Engineer: The target is a bacterial transcriptional regulator of the HxlR family: MKTFLHEGICPIRDILSRLGDKWSLLVLTTLYSNGTMRFNDIQRSLGDISQRMLTVTLRSLEADGLVHREVYPEVPPRVEYRLTDSGGI

The starting nanobody, numbered sequentially along its chain, is: QVQLQESGGGLVQAGGSLRLSCAASGSIFSDASMGWYRQAPGKEREFVATILYDGSTFYADSVKGRFTISRDNAKNTVYLQMNSLKPEDTAVYYCAVYLEDGGFGESDVDYWGQGTQVTVSS

Modelled complex:
Amino acid sequence: MKTFLHEGICPIRDILSRLGDKWSLLVLTTLYSNGTMRFNDIQRSLGDISQRMLTVTLRSLEADGLVHREVYPEVPPRVEYRLTDSGGI
Amino acid sequence: QVQLQESGGGLVQAGGSLRLSCAASGSIFSDASMGWYRQAPGKEREFVATILYDGSTFYADSVKGRFTISRDNAKNTVYLQMNSLKPEDTAVYYCAVYLEDGGFGESDVDYWGQGTQVTVSS
């Protein structure tokens, strides 16, 4: 991310791709600052992210190994999110 | 718009089995989590079972070991296999769909089915 900003070159396709990366960075920053959070807490903290966009973003971050999704087996179950060691960069 | 159609309810003797189905029409994908709630006469709706989009399953203590939730993503269908039925299982059973992956309480449900009656006679 910072390397692209230093070069000052960002084609429209790259900008549109980074809109998804923008949400990834904001989610990671939020989790870094607040620790473990539930979905609705993350959404409220970001303020303007849609439910669908947050869902897609969290699944992408989990697949990339940057966010850990913890499922608690209470009744009904509860899900929380936190950074992995890799997501703490 | 998503529509949920439950089926498989009915009258059964105690100790018997039923299999409930809930088929989703519209654009529900394998990404959604699904579940079952039930409401007995004069009681609040209570959680029965959930299957998350990742395949994890969770059950109320009162049904654990007797009920099995499963899903067929190709058919957009969730099932509830109910074995060793008791009169206490008598209720209207509701299919539930969750689009969020945060909580699976009653207030977190995005789409409800119309309900199917299950009656277990002694």

Analyst: All the structures and effects here come from computer prediction, not measurement.

Engineer: The first step edits the binder with L52Y, Y53Q, F58S and G102S. In CDR2, Leu52 touches target Val71, Tyr53 lies against Arg59 and Arg69, and Phe58 covers Val71, Pro73 and Pro77. In CDR3, Gly102 shares a backbone hydrogen bond with target Val79.

Analyst: This comes out far behind in the prediction, with no reliable pose. Removing two aromatic rings may cost too much packing, though the four edits can't be separated. The starting design stays the parent.

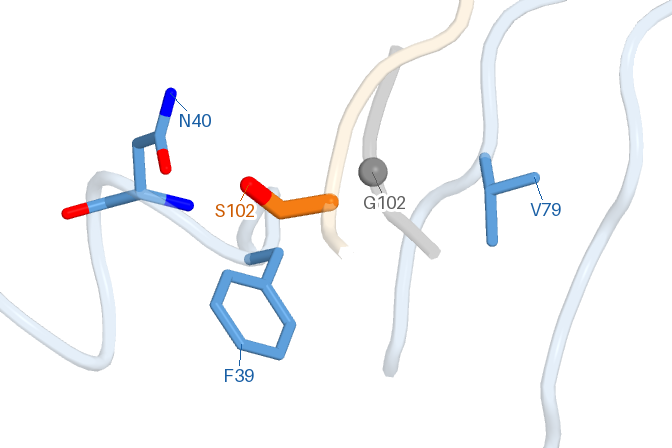
G102S laid onto the parent's pose near target Phe39, Asn40 and Val79, with the old side chain gray, the new one orange and target residues blue. Only one of the repeated predictions is pictured each time, with dashes for its possible hydrogen bonds; the text follows the consensus of the predictions, so the two can differ.

Engineer: What about L52F with D101Q? Leu52 touches target Val71. Asp101, in CDR3, forms a salt bridge to target Arg69, rests against Val79 and hydrogen-bonds to Tyr81.

Analyst: The pair falls far behind and finds no dependable placement. Glutamine can hydrogen-bond but has no charge to offer the arginine, which may matter, as may the extra bulk at 52.

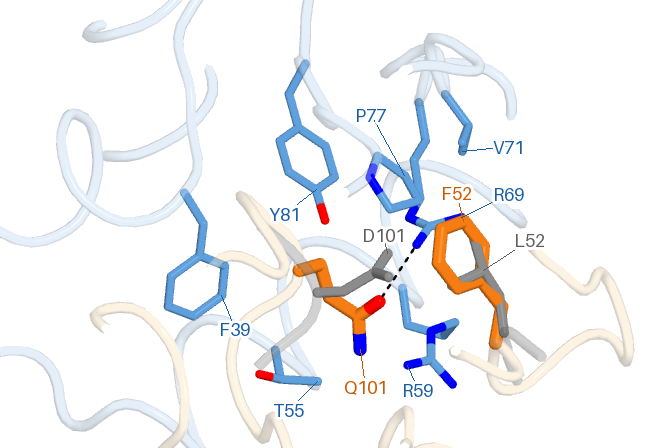
D101Q and L52F, with target Arg69, Val71 and Tyr81.

Engineer: Next are G102D and G103R. Gly102 has its backbone bond to target Val79, while Gly103 only grazes Pro77.

Analyst: That comes out far ahead and becomes the parent. Asp102 keeps the backbone bond, gains a salt bridge to target Arg38, and hydrogen-bonds to Asn40 and the backbone of Phe39 and Asn40. Arg103 lies against target Arg38 and Arg78 despite sharing their charge. The carboxylate's network looks the likelier source of the gain, but neither edit appears alone.

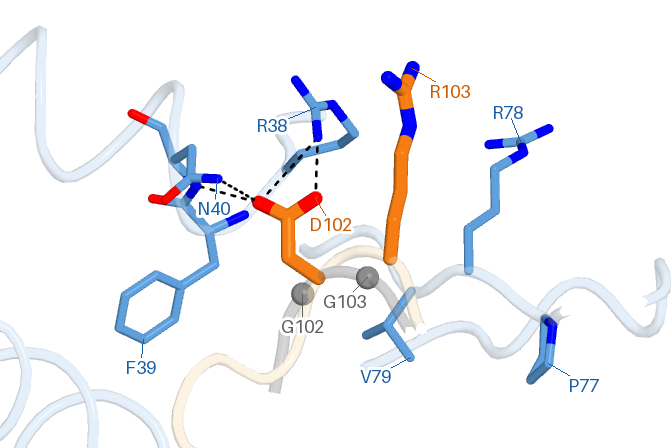
G102D and G103R, with target Arg38, Phe39, Asn40, Arg78 and Val79.

Engineer: Now take F29M, D101Y, D102W and R103M. Phe29, in CDR1, has no steady contact. Asp101 now pairs with target Arg59 as well as Arg69, while Asp102 and Arg103 both meet Arg38.

Analyst: It lands far behind, without a trustworthy pose. Large rings replace both aspartates, plausibly sacrificing salt bridges and crowding the loop.

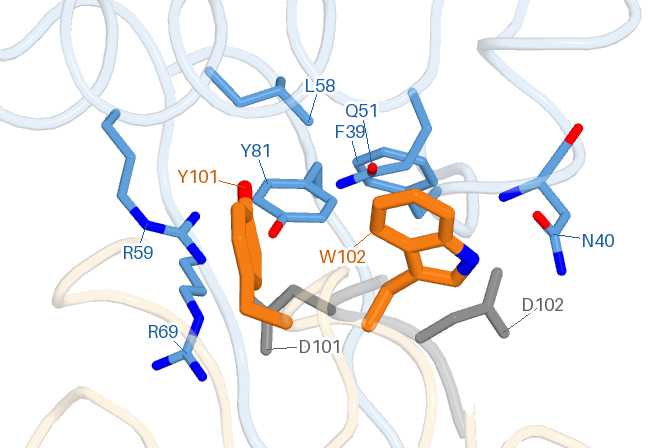
D101Y and D102W laid onto the parent's pose, near target Phe39, Asn40, Arg59 and Arg69.

Engineer: And Y53R, D54S, E100M and D102G? Tyr53 lies against target Arg59 and Arg69, and Asp54 pairs with Arg69. Glu100 touches target Phe39 and bonds to Asn40, where Asp102 also bonds.

Analyst: The prediction puts it far behind, with no settled pose. The starting design has a pose with Gly102, so that reversal probably isn't the whole story. Three acids vanish while an arginine arrives beside target arginines, suggesting a charge mismatch.

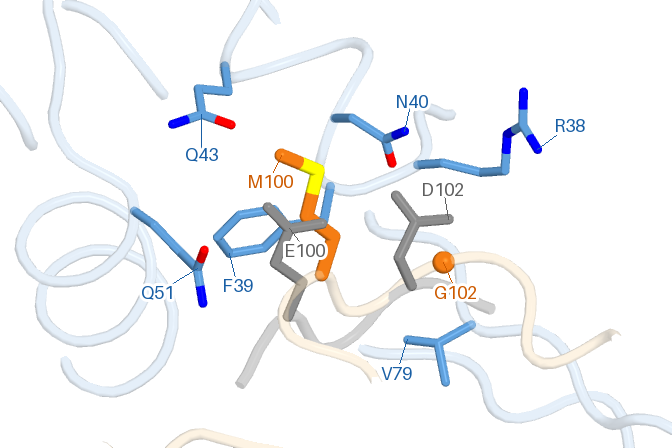
D102G and E100M, with target Arg38, Phe39, Asn40 and Gln51.

Engineer: Consider D31G, L52S, D54N and D101N. Asp31, in CDR1, pairs with target Arg59, Asp54 with Arg69, and Asp101 with both. Leu52 touches target Val71.

Analyst: This drops far behind, and its placement is uncertain. Asparagine keeps roughly the shape of aspartate without the charge. With Asp31 gone too, both target arginines lose their acidic partners, a likely cost.

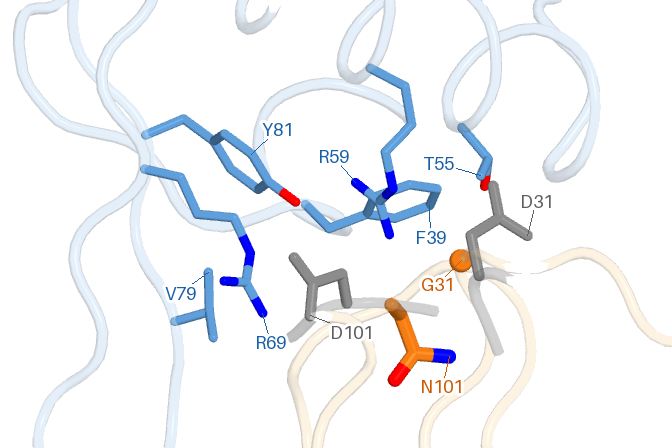
D101N and D31G laid onto the parent's pose, near target Arg59, Arg69 and Tyr81.

Engineer: How do D31E, Y53L, F58I and D101Y fare? Asp31, Tyr53 and Asp101 all meet target Arg59, and Phe58 covers Val71, Pro73 and Pro77.

Analyst: They finish far behind, with no convincing pose. Position 31 keeps its charge, but 101 doesn't, and CDR2 trades two flat rings for branched chains. Any of these could contribute.

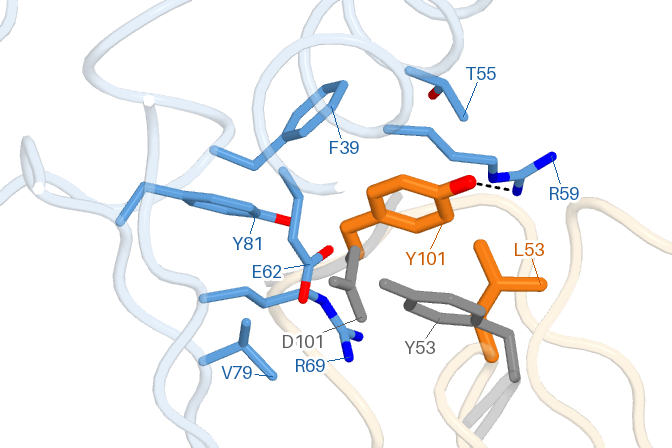
D101Y and Y53L, with target Arg59, Glu62, Arg69 and Tyr81.

Engineer: Then come D31T, F58Y, D102T and F104D. Asp31 pairs with target Arg59, Asp102 with Arg38, and Phe58 rests on the patch around Val71. Phe104, in CDR3, lies on target Pro77 and Val79, with a backbone bond to Pro77.

Analyst: The variant is far behind and lacks a reliable pose. Two salt-bridging acids are removed, and a new one goes where the target offers nonpolar surface, probably a poor exchange.

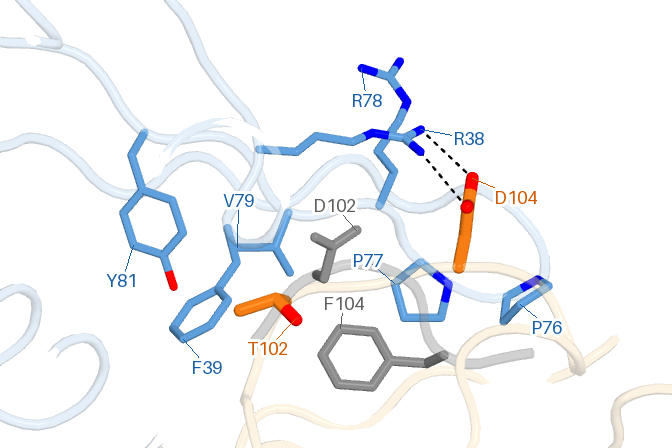
D102T and F104D, with target Arg38, Phe39, Pro77 and Val79.

Engineer: What of L52R, L99M, D101Y and D102E? Leu52 touches target Val71, and Leu99's backbone bonds to Gln51. The two aspartates engage target Arg38, Arg59 and Arg69.

Analyst: Far behind the parent, with no clear placement. Glutamate preserves the charge at 102, yet that doesn't save this combination. Its extra length may matter, but the other edits obscure that.

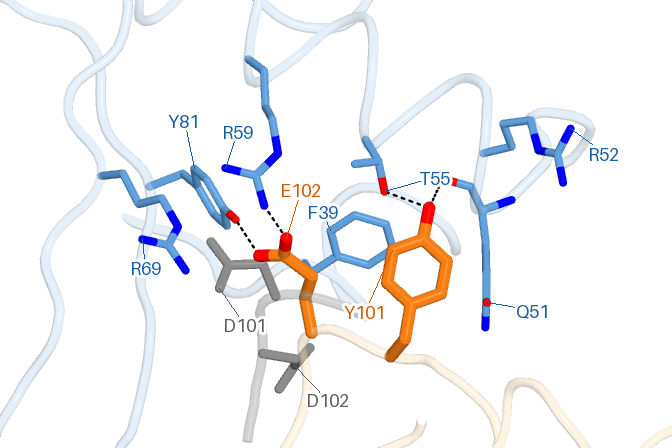
D102E and D101Y, with target Phe39, Arg59, Arg69 and Tyr81.

Engineer: Take D102Y alone. Asp102 bonds to target Arg38, Phe39, Asn40 and Val79.

Analyst: It comes out far behind, and this single edit is enough to leave the pose uncertain. A bulky neutral ring presumably can't replace a compact carboxylate that accepts several hydrogen bonds beside an arginine.

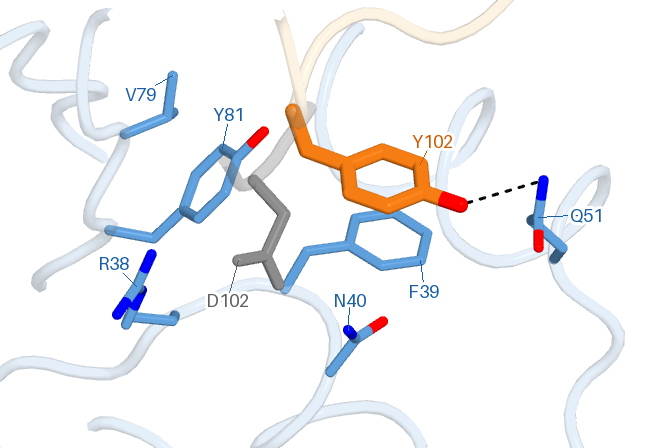
D102Y, with target Arg38, Phe39, Asn40 and Val79.

Engineer: Now L52P, Y53K, Y59T and D102L. Leu52 touches target Val71, Tyr53 meets Arg59 and Arg69, binder Tyr59 just brushes target Val75, and Asp102 holds its polar network.

Analyst: These fall far behind, with no dependable pose. Leucine's side chain can't hydrogen-bond, lysine brings positive charge toward arginines, and proline may distort CDR2. Their separate costs are unknown.

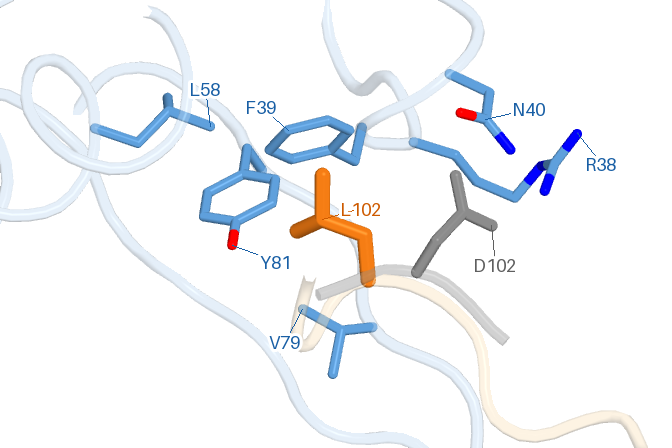
D102L laid onto the parent's pose, near target Arg38, Phe39 and Asn40.

Engineer: How about L52G, Y53Q, D101N and F104L? Leu52 and Phe104 cover target Val71, Pro77 and Val79 between them. Tyr53 and Asp101 meet target Arg59 and Arg69.

Analyst: The set ends far behind, and no pose is trustworthy. Asp102 remains, so it evidently can't hold the interface alone when packing and charge are trimmed elsewhere.

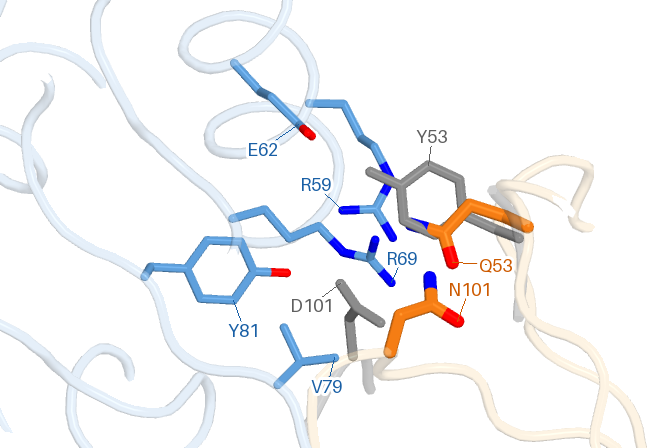
D101N and Y53Q laid onto the parent's pose, near target Arg59, Arg69 and Tyr81.

Engineer: Next is E100K. Glu100 rests against target Phe39 and hydrogen-bonds to Asn40.

Analyst: It comes out ahead in the prediction and is carried forward as the parent. Lys100 touches the same phenylalanine and bonds to the same asparagine, so the contacts don't explain the gain. This position apparently has no need for an acid.

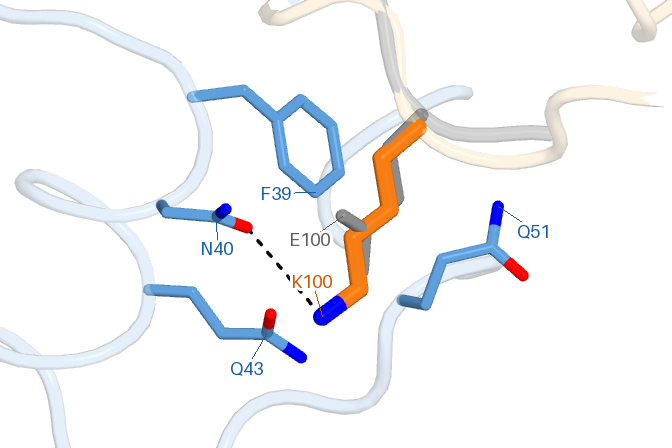
E100K, with target Phe39, Asn40, Gln43 and Gln51.

Engineer: And D102I with G105W? Asp102 bonds around target Arg38 and Asn40, while Gly105 in CDR3 scarcely reaches target Pro76.

Analyst: Together they come out far behind, with no settled placement. Losing the carboxylate is a likely cause, as with tyrosine at 102, though tryptophan may also strain the loop.

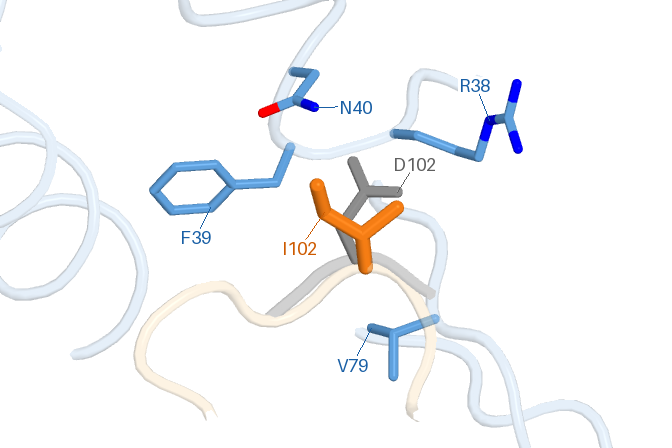
D102I, with target Arg38, Phe39, Asn40 and Val79.

Engineer: What does F104I do by itself? Phe104 lies on target Pro77 and Val79 and has a backbone bond to Pro77.

Analyst: It puts the design far behind, although a pose remains. Ile104 keeps both Pro77 contacts but loses Val79, and binder Arg103 now has its charge close to target Arg78. Being hydrophobic seems insufficient here; a flat aromatic ring may fit the proline better.

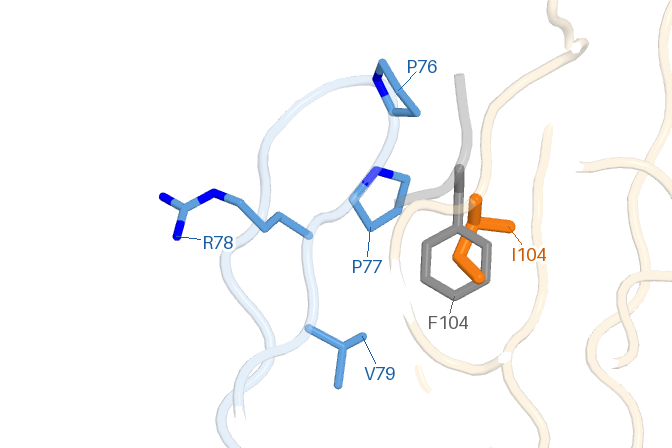
F104I, with target Pro76, Pro77, Arg78 and Val79.

Engineer: Consider D54E, S56R, S107E and V109A. Asp54 pairs with target Arg69. Ser56 in CDR2, and Ser107 and Val109 in CDR3, have no steady contacts.

Analyst: This comes out ahead and becomes the parent. Glu54 keeps the salt bridge and also lies against target Arg69, while Arg56 reaches Val71 despite the like charge of Arg69 nearby. Positions 107 and 109 still make no steady contact. Binder Thr50 regains target Pro77, and Phe104 loses its backbone bond. The longer CDR2 side chains may add useful packing, but no edit can be credited alone.

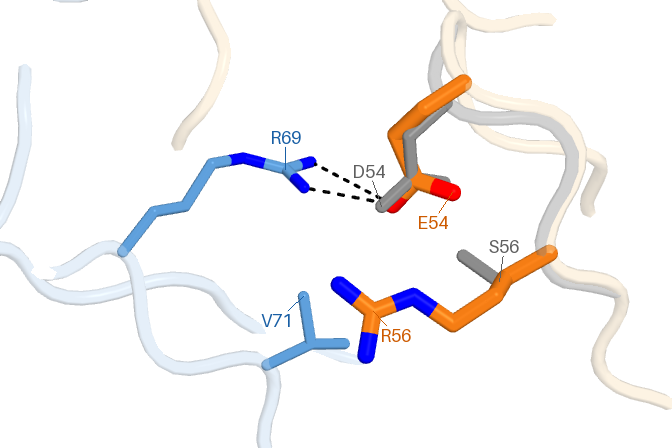
D54E and S56R, with target Arg69 and Val71.

Engineer: Now D101Q and D102A. Asp101 engages target Arg69, Val79 and Tyr81, and Asp102 engages Arg38, Phe39, Asn40 and Val79.

Analyst: The pair is far behind, though still in a defined pose. Gln101 hydrogen-bonds to target Arg69 and, through backbone, to Tyr81. Ala102 keeps only the Phe39 contact and the backbone bond to Val79. New hydrogen bonds appear elsewhere, to target Gln51, Thr55 and Glu62, but apparently can't make up for two salt bridges and the Asn40 network.

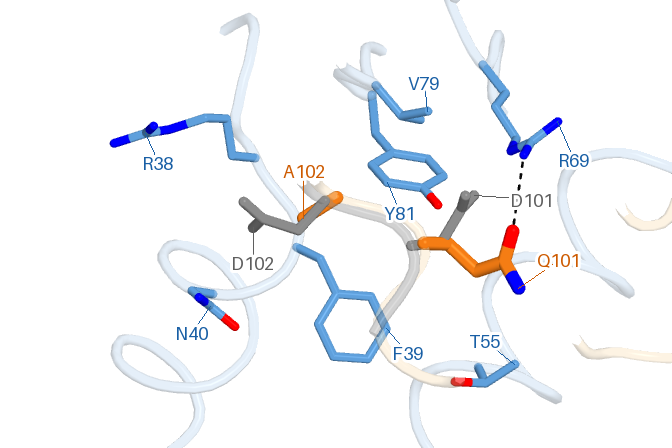
D102A and D101Q, with target Arg38, Phe39, Asn40, Arg69 and Tyr81.

Engineer: What about F29G and F104Y? Phe29 now touches target Arg52, and Phe104 lies on Pro77 and Val79.

Analyst: They come out about level, so the parent stays. Gly29 has no steady contact. Tyr104 rests on target Pro77 and restores the backbone bond, but loses Val79. Isoleucine lost that contact too, which suggests the ring matters more, although the edit at 29 and small contact shifts at binder Asp31 and Tyr53 blur the comparison.

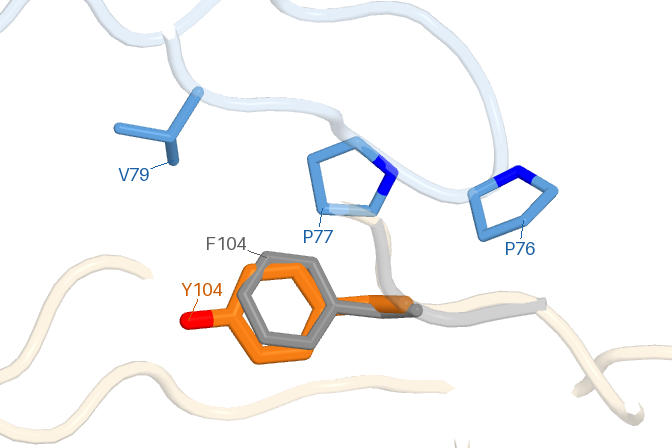
F104Y, with target Pro76, Pro77 and Val79.

Engineer: Which design is best overall?

Analyst: The one carrying G102D, G103R, E100K, D54E, S56R, S107E and V109A. It is far ahead of the start in the prediction, with a confidently modelled interface: QVQLQESGGGLVQAGGSLRLSCAASGSIFSDASMGWYRQAPGKEREFVATILYEGRTFYADSVKGRFTISRDNAKNTVYLQMNSLKPEDTAVYYCAVYLKDDRFGEEDADYWGQGTQVTVSS

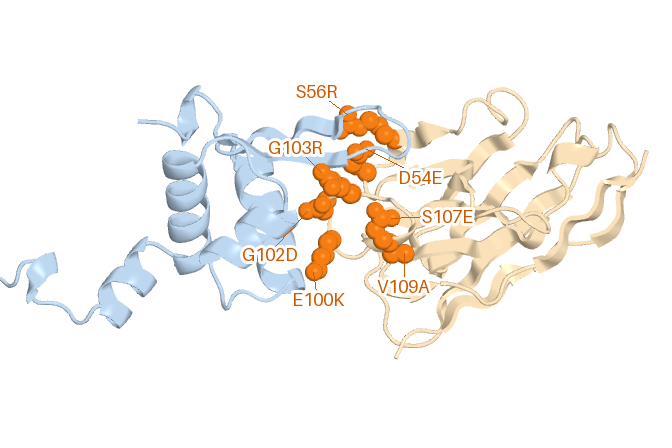
The whole final complex, with the target pale blue, the binder pale orange and side chains that differ from the start as orange spheres.

Engineer: So what does this target want from a binder?

Analyst: The predictions favor acids facing its arginines. The clearest case is binder Asp102, which pairs with target Arg38 and bonds around Phe39 and Asn40. Binder Asp101 and Glu54 pair with target Arg69, and Asp31 with Arg59, though these are only ever edited in groups. Acid isn't favored everywhere, since lysine beats glutamate at binder position 100.

They also favor an aromatic ring at binder position 104, against target Pro77. The best design keeps Leu52 and Phe58 on the nonpolar patch around target Val71, and Tyr53 against Arg59 and Arg69, though their individual worth is unresolved. Avoid a bulky neutral residue at 102, isoleucine at 104, and combinations that strip several acids or packing residues at once.